# A helical minibinder against a blue copper domain

We start with a minibinder of 64 residues that lays two helices against a surface made mostly of loops. That surface belongs to our target, a blue (type 1) copper domain-containing protein from Eisenbacteria bacterium. Every structure and binding effect here is computed rather than measured.

The target: MQMGRGRFSILSAVALCLTVLSCSTKSNPVAGTTPDVIISIKANSSQLGSRAYWPSPDTVLVGTKVAWKNNDSMAHTSTQRTGAFTWDTGPISPGTRSVVVTMTAPGNYDYICTAMMHTMKGVLVVK

The starting design: DDEEEERRRTLRILSRIFDRMKRIMMRLMRRVKERGDKEAARALKELNDIFIDVVDLYFAVEDQ

Modelled complex:
């Protein structure tokens, strides 16, 4: 286990958690993970359609860690709902970076912002 | 009429749907902000879910 010494302390805590609740309640992507690629959400982008995210299209390899930086004054998302691999960053506050999404499956992914009444599209090609 | 003309016609129809939905959503949003109207807030959430589906459809057609 990669998590030997420091994680041995965690293993002790995990053992206690397993007696009550499993650490398997872990959920979403780990905060603080370093992205390989950062895609910009442009300023004033809510109605820019396919010009809202940059670069778009963008091509990455399977395993690439992607995040979105919101350069706008409105909150936005990056949300893939329709592909074999889906993701949702949730709301990305103005001036902040999203959680990291790891691209685990090859495909051509159209993604959108799900903020109210926004018409924004990005394209991520995973090979 | 070719496939490109059909695609453009479809996008125009979807754009009109966007305009209609936005007008309704703006009216509901005003009622929520001005009156705390809980029924309007619930309707707005449901309508926004539909709007998001239409956005996905629009871009799927645009990419044809």
């Amino acid at each position: 286990m990669q998590m030997g010494r420091g994680r041995f302390s965690i293993l002790s805590a995990v053992a206690l958690c397993l007696t009550v609740l499993s650490c398997s309640t872990k959920s979403n992507p780990v905060a603080g993970t370093t992205p390989d690629v950062i895609i910009s959400i442009k300023a004033n982008s809510s109605q820019l359609g396919s010009r809202a995210y940059w670069p778009s299209p963008d091509t990455v390899l399977v395993g690439t860690k992607v995040a979105w930086k919101n350069n706008d004054s409105m909150a936005h998302t990056s949300t893939q709902r329709t592909g074999a691999f889906t993701w949702d960053t949730g709301p990305i506050s103005p001036g902040t970076r999203s959680v990291v999404v790891t691209m685990t499956a090859p495909g051509n992914y159209d993604y959108i912002c799900t903020a109210m009444m926004h018409t924004m599209k990005g394209v991520l090609v995973v090979k | 009429d070719d496939e490109e003309e059909e695609r453009r016609r479809t996008l125009r129809i979807l754009s009109r749907i966007f305009d209609r939905m936005k007008r309704i959503m703006m009216r509901l949003m005003r009622r929520v902000k001005e009156r705390g109207d809980k029924e309007a807030a619930r309707a707005l959430k449901e309508l926004n879910d539909i709007f998001i589906d239409v956005v996905d459809l629009y871009f799927a057609v645009e990419d044809q």

Both helices gather around the target's Met116 and Met117. Helix 2 also reaches the target's Arg81 and its strand residues Ile112 and Lys121. Each step mutates the binder, working from the best design so far.

## Around the target's paired methionines

Step 1 combines Leu44Met, Asn48Arg and Phe51Leu on helix 2. Leu44 and Asn48 rest against target Met116, and Phe51 against target Met117 and Thr119. The predicted outcome for engagement is a large loss. The variant cannot be placed reliably on the target, and we cannot single out a mutation to blame.

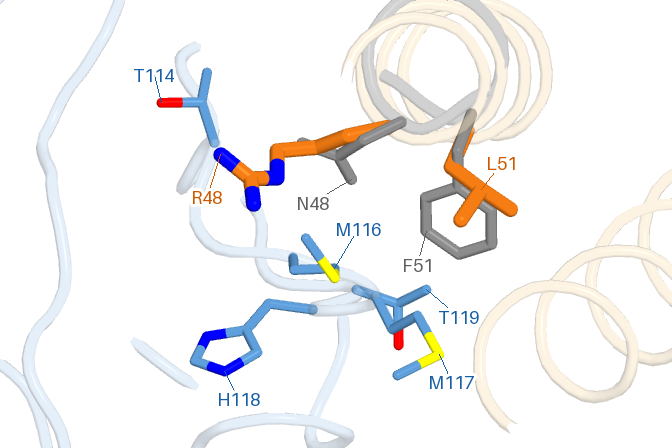
Asn48Arg and Phe51Leu overlaid near target Met116, Met117 and Thr119, with old side chains gray, new ones orange and target residues blue. Each close-up shows one of several predicted models, with close polar atoms joined by dashes; the text follows the consensus of the predictions, so the two can differ.

Step 2 is Leu44Tyr alone, replacing the leucine beside target Met116. It may render the binder far less potent, the prediction says. No dependable pose emerges; perhaps a rigid ring with a hydroxyl is too bulky here.

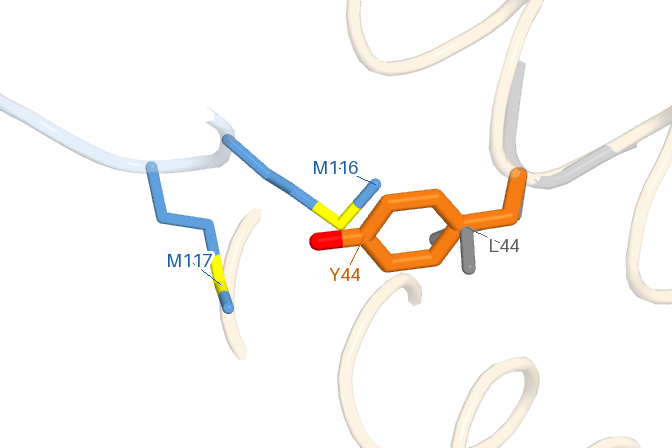
Leu44Tyr overlaid beside target Met116 and Met117.

## Along both helices

Step 3 brings Lys22Val, Asp56Tyr and Phe59Glu. Lys22 hydrogen-bonds to target Gln47 and touches Met117, Asp56 pairs with target Arg81, and Phe59 covers target Gly49, Ile112 and Thr119 through Lys121. The modelled binder may well bind much less avidly. Its position is uncertain, but removing two polar links while trading a ring for a charge is plausibly costly.

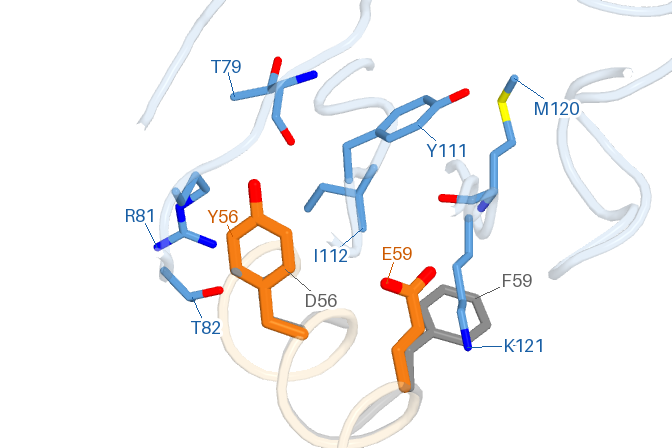
Phe59Glu and Asp56Tyr overlaid near target Arg81, Ile112 and Lys121.

Step 4 makes Met29Ile, Val55Ala and Phe59Tyr. Met29 touches both target methionines, while Val55 and Phe59 share target Ile112. Predicted engagement wanes sharply. The mutations look mild, and without a trustworthy pose the loss goes unexplained.

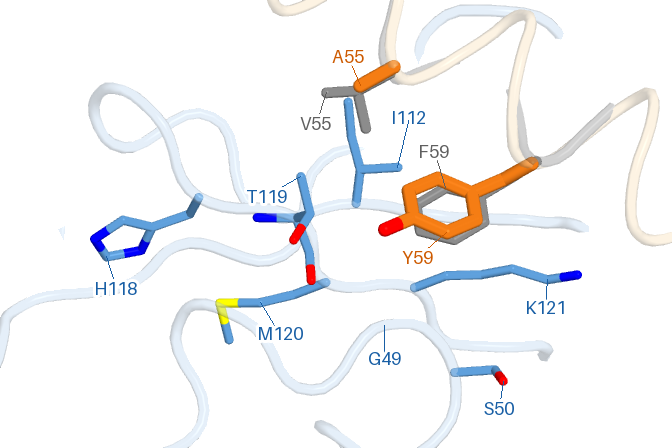
Phe59Tyr and Val55Ala overlaid near target Gly49, Ile112 and Thr119.

Step 5 joins Phe18Met, Leu44Ile, Ile52Tyr and Glu62Tyr. Phe18 and Glu62 graze target Thr119 and Lys121 respectively, Leu44 meets target Met116, and Ile52 lies against target Thr114 and Arg81, hydrogen-bonding to the latter through its backbone. The computed outcome is a heavy loss. No clear placement results, though crowding by Tyr52 is one possible cause.

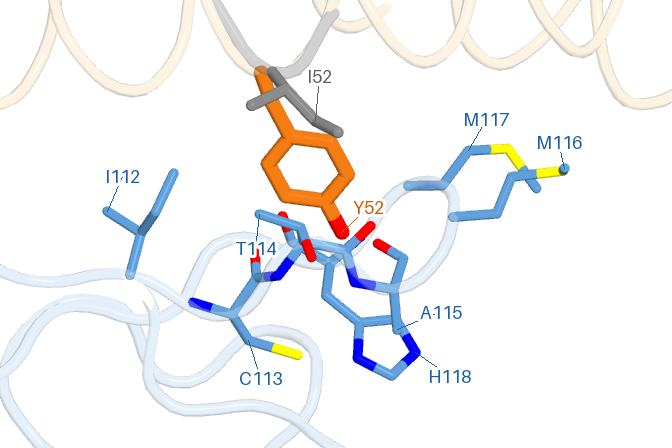
Ile52Tyr overlaid near target Ile112, Thr114 and His118.

Step 6 puts Lys22Asn, Met25Trp and Met29Phe on helix 1. All three old residues touch target Met117; Lys22 also bonds to target Gln47, and the other two reach target Met116. The mutations are predicted to leave the binder much less potent. The pose is unresolved. Stiff rings may fit the target's methionines less well than flexible chains do.

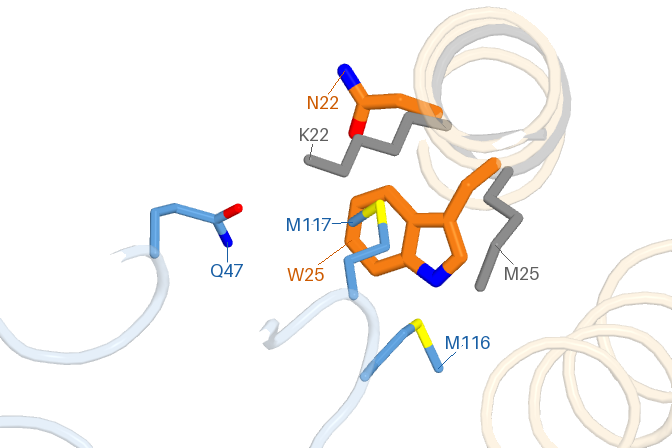
Met25Trp and Lys22Asn overlaid near target Gln47, Met116 and Met117.

Step 7 tries Phe18Lys, Ile52Val and Val55Ala, where Phe18 brushes target Thr119, Ile52 meets target Arg81 and Thr114, and Val55 meets target Ile112. This binder is expected to bind far less avidly. We have no reliable contacts to read, but shortening two neighbouring side chains could leave a gap.

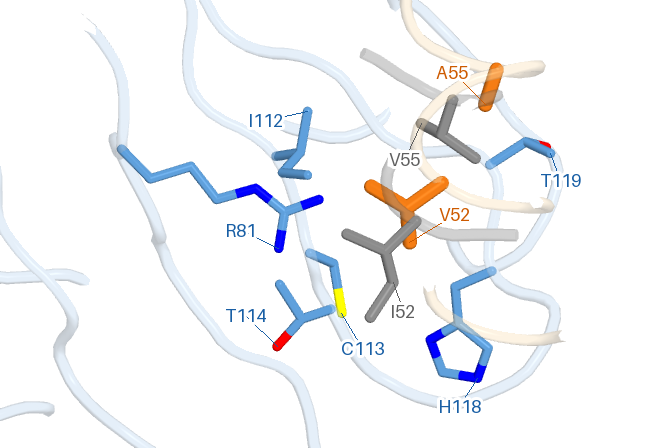
Ile52Val and Val55Ala near target Arg81, Ile112 and Thr114.

## The target loop from Thr114 to Thr119

Step 8, still from the starting design, is Asn48His, at a position resting on target Met116. Predicted engagement intensifies, making this the best design so far. His48 keeps that contact and hydrogen-bonds to the backbone of target Thr114, while binder Phe18 settles against target Thr119. The added bond probably helps hold helix 2 to the loop.

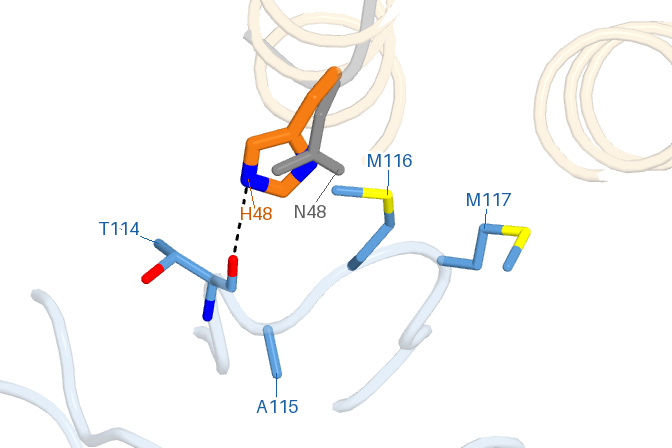
Asn48His beside target Thr114 and Met116.

Step 9 combines Phe18Lys, Met26Arg, His48Asn and Val55Asn. Phe18 touches target Thr119, Met26 target Met117, His48 target Thr114 and Met116, and Val55 target Ile112. The computed outcome is an improvement, and all four carry forward.

Lys18 and Asn55 now hydrogen-bond to target Thr119, and Asn55 also to the backbone of target His118. Arg26 still lies against target Met117. The restored Asn48 bonds to the backbone of target Thr114 and Met117, which it does not do in the starting design, so its surroundings seem to matter. This polar network likely explains the gain, though no one mutation can take the credit.

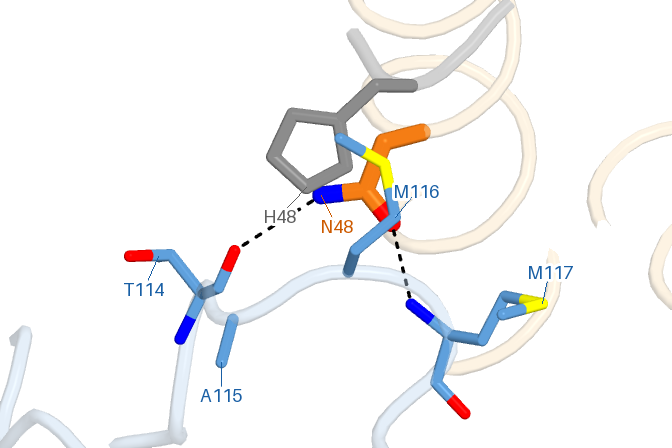
His48Asn beside target Thr114, Met116 and Met117.

Step 10 makes Lys22Arg, Met29Gln, Asn48Gln and Asn55Gln. Lys22 bonds to target Gln47 and shares target Met117 with Met29, and both asparagines hold the loop's backbone. By prediction, these may render the binder far less potent. Arg22 adds hydrogen bonds and Gln48 keeps those of Asn48, but Gln29 only skims the methionines, Gln55 loses the target His118 backbone, and binder Phe59 leaves target Thr119. Extra bonds apparently do not make up for those losses.

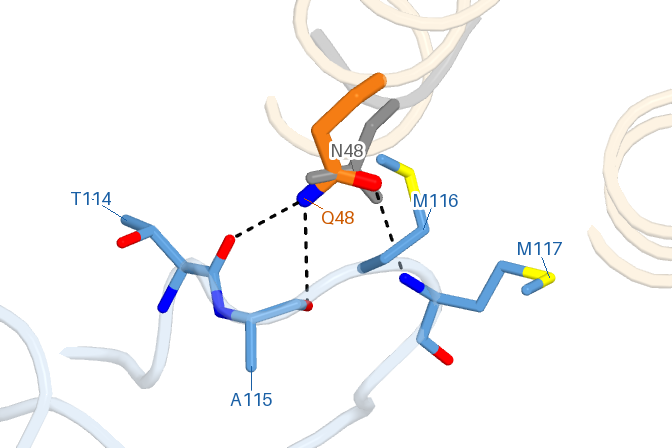
Asn48Gln near target Thr114, Met116 and Met117.

Step 11 brings Arg9Ile, Asn48Gln and Asn55Ala. Arg9 has no lasting target contact, unlike the two loop-bound asparagines. The modelled binder may well bind much less avidly. Its placement is unclear, but alanine cannot make the side-chain bonds of Asn55, which probably contributes.

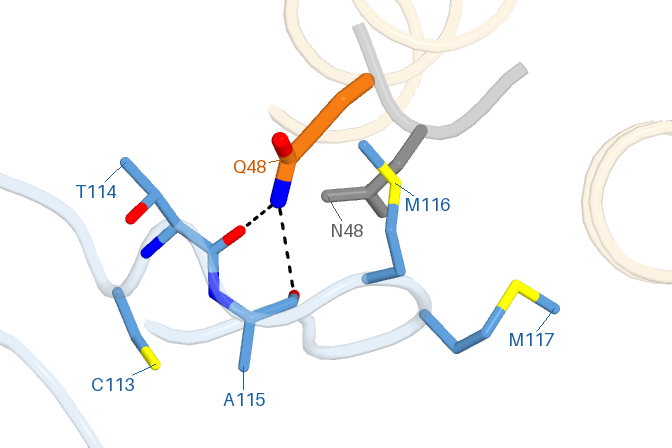
Asn48Gln with target Cys113 through Met117.

## Helix 2 and the target surface from Arg81 to Met116

Step 12 is Asp56Ile, replacing the salt-bridge partner of target Arg81. Predicted engagement persists about unchanged, and the best design so far keeps Asp56. Ile56 merely grazes target Thr82, and binder Ile52 slips off target Ile112. That salt bridge seems dispensable.

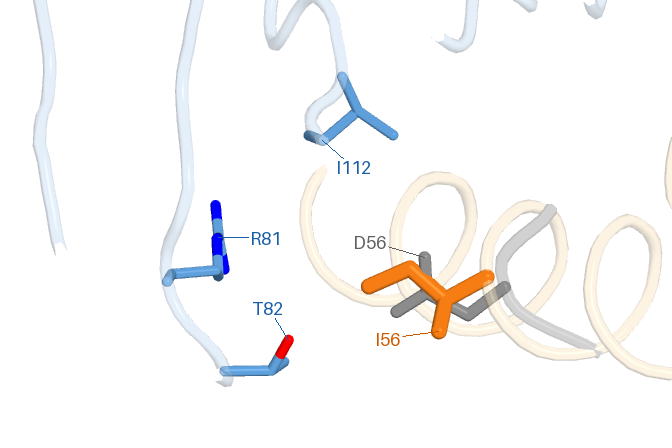
Asp56Ile near target Arg81, Thr82 and Ile112.

Step 13 joins Met25Arg, Leu44Tyr and Phe51His, at three residues that together enclose target Met116 and Met117. The predicted outcome is a large loss, with no settled pose. Leu44Tyr, already costly alone, could be enough, and polar replacements may also suit this greasy patch poorly.

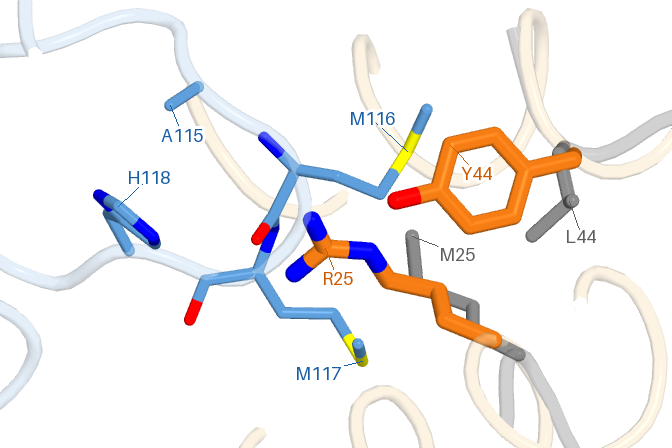
Met25Arg and Leu44Tyr overlaid near target Met116 and Met117.

Step 14 is Asn48Thr alone. The asparagine bonds to the backbone of target Thr114 and Met117 and leans on Met116. The mutation is expected to render the binder far less potent. No convincing pose is found; threonine, short and branched, probably cannot reach those backbone groups.

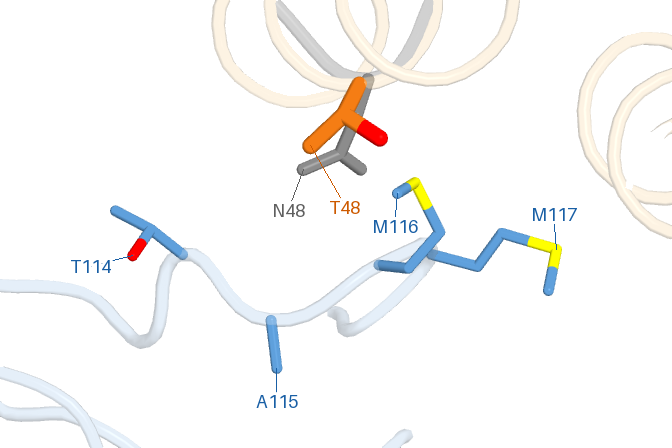
Asn48Thr overlaid near target Thr114, Met116 and Met117.

Step 15 tries Leu44Tyr, Asn48Phe and Asn55His, changing the leucine at target Met116 and both loop-bound asparagines. In the prediction, the binder may well bind much less avidly. The contacts cannot be trusted, but Tyr44 is again suspect, and a phenyl ring cannot replace an amide's hydrogen bonds.

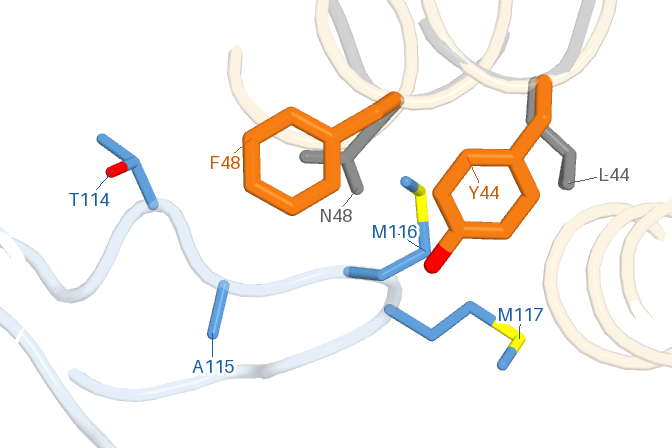
Asn48Phe and Leu44Tyr overlaid near target Thr114 and Met116.

Step 16 makes Asn48Asp, Asn55Val and Asp63Arg. The asparagines hold the loop, while Asp63 pairs with target Lys121 and sits near the like-charged target Asp110. Computed engagement wanes steeply. Asp48 still touches target Met116, but both asparagine positions lose their hydrogen bonds, which is the likeliest cause. Arg63 simply swaps one attraction and one repulsion, pairing with target Asp110 while approaching Lys121.

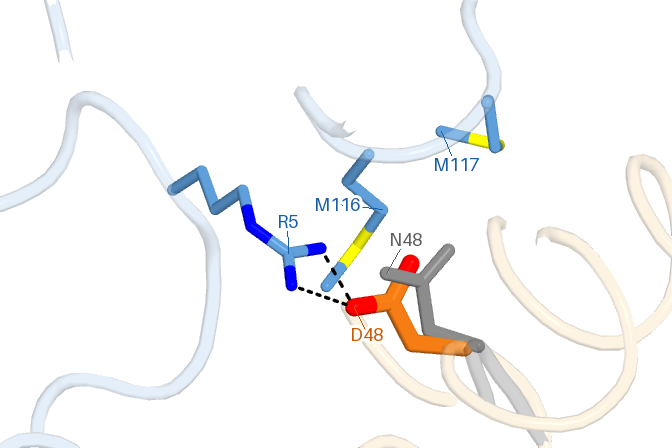
Asn48Asp near target Arg5, Met116 and Met117, with the old binder overlaid on the new pose.

Step 17 combines Lys18Arg, Asp49Glu and Asp56Ile. Lys18 bonds to target Thr119, Asp49 has no consistent contact, and Asp56 pairs with target Arg81. The predicted outcome is an improvement, and all three are kept. Glu49 takes over the salt bridge to target Arg81, and binder Ile52 regains that arginine while leaving target Ile112. Arg18 only brushes target Thr119, and Ile56 target Thr82. Since Asp56Ile alone is about neutral, glutamate's longer reach is a tempting explanation, but no variant isolates it.

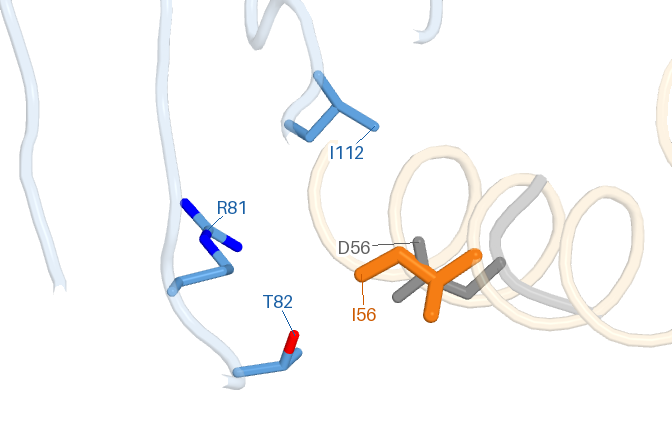
Asp56Ile beside target Arg81, Thr82 and Ile112.

## The whole interface

The design from step 17 is the best overall, predicted to bind far better than the start. Its net mutations are Phe18Arg, Met26Arg, Asp49Glu, Val55Asn and Asp56Ile.

Its sequence: DDEEEERRRTLRILSRIRDRMKRIMRRLMRRVKERGDKEAARALKELNEIFIDVNILYFAVEDQ

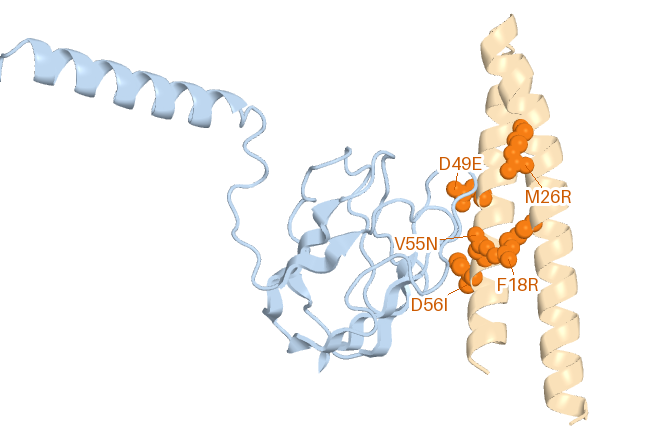
The final complex, target pale blue and binder pale orange, with side chains that differ from the start as orange spheres.

So what does this target want? The predictions favor nonpolar packing around its Met116 and Met117, from binder Met25, Met29, Leu44 and Phe51, with arginine accepted at 26. They favor hydrogen bonds to the same loop's backbone, made here by asparagines at binder positions 48 and 55; histidine also serves at 48 in the starting background.

Around that core, the best design offers target Arg81 an acid at 49 and packing from Ile52. Binder Lys22 reaches target Gln47, and binder Phe59 covers the patch around target Ile112 and Met120.

The predictions disfavor tyrosine at 44 and threonine at 48, each on its own. They also disfavor rings at 25 and 29 and replacements for Ile52, Asn55 or Phe59, though those warnings are less certain because they come only from combined mutations.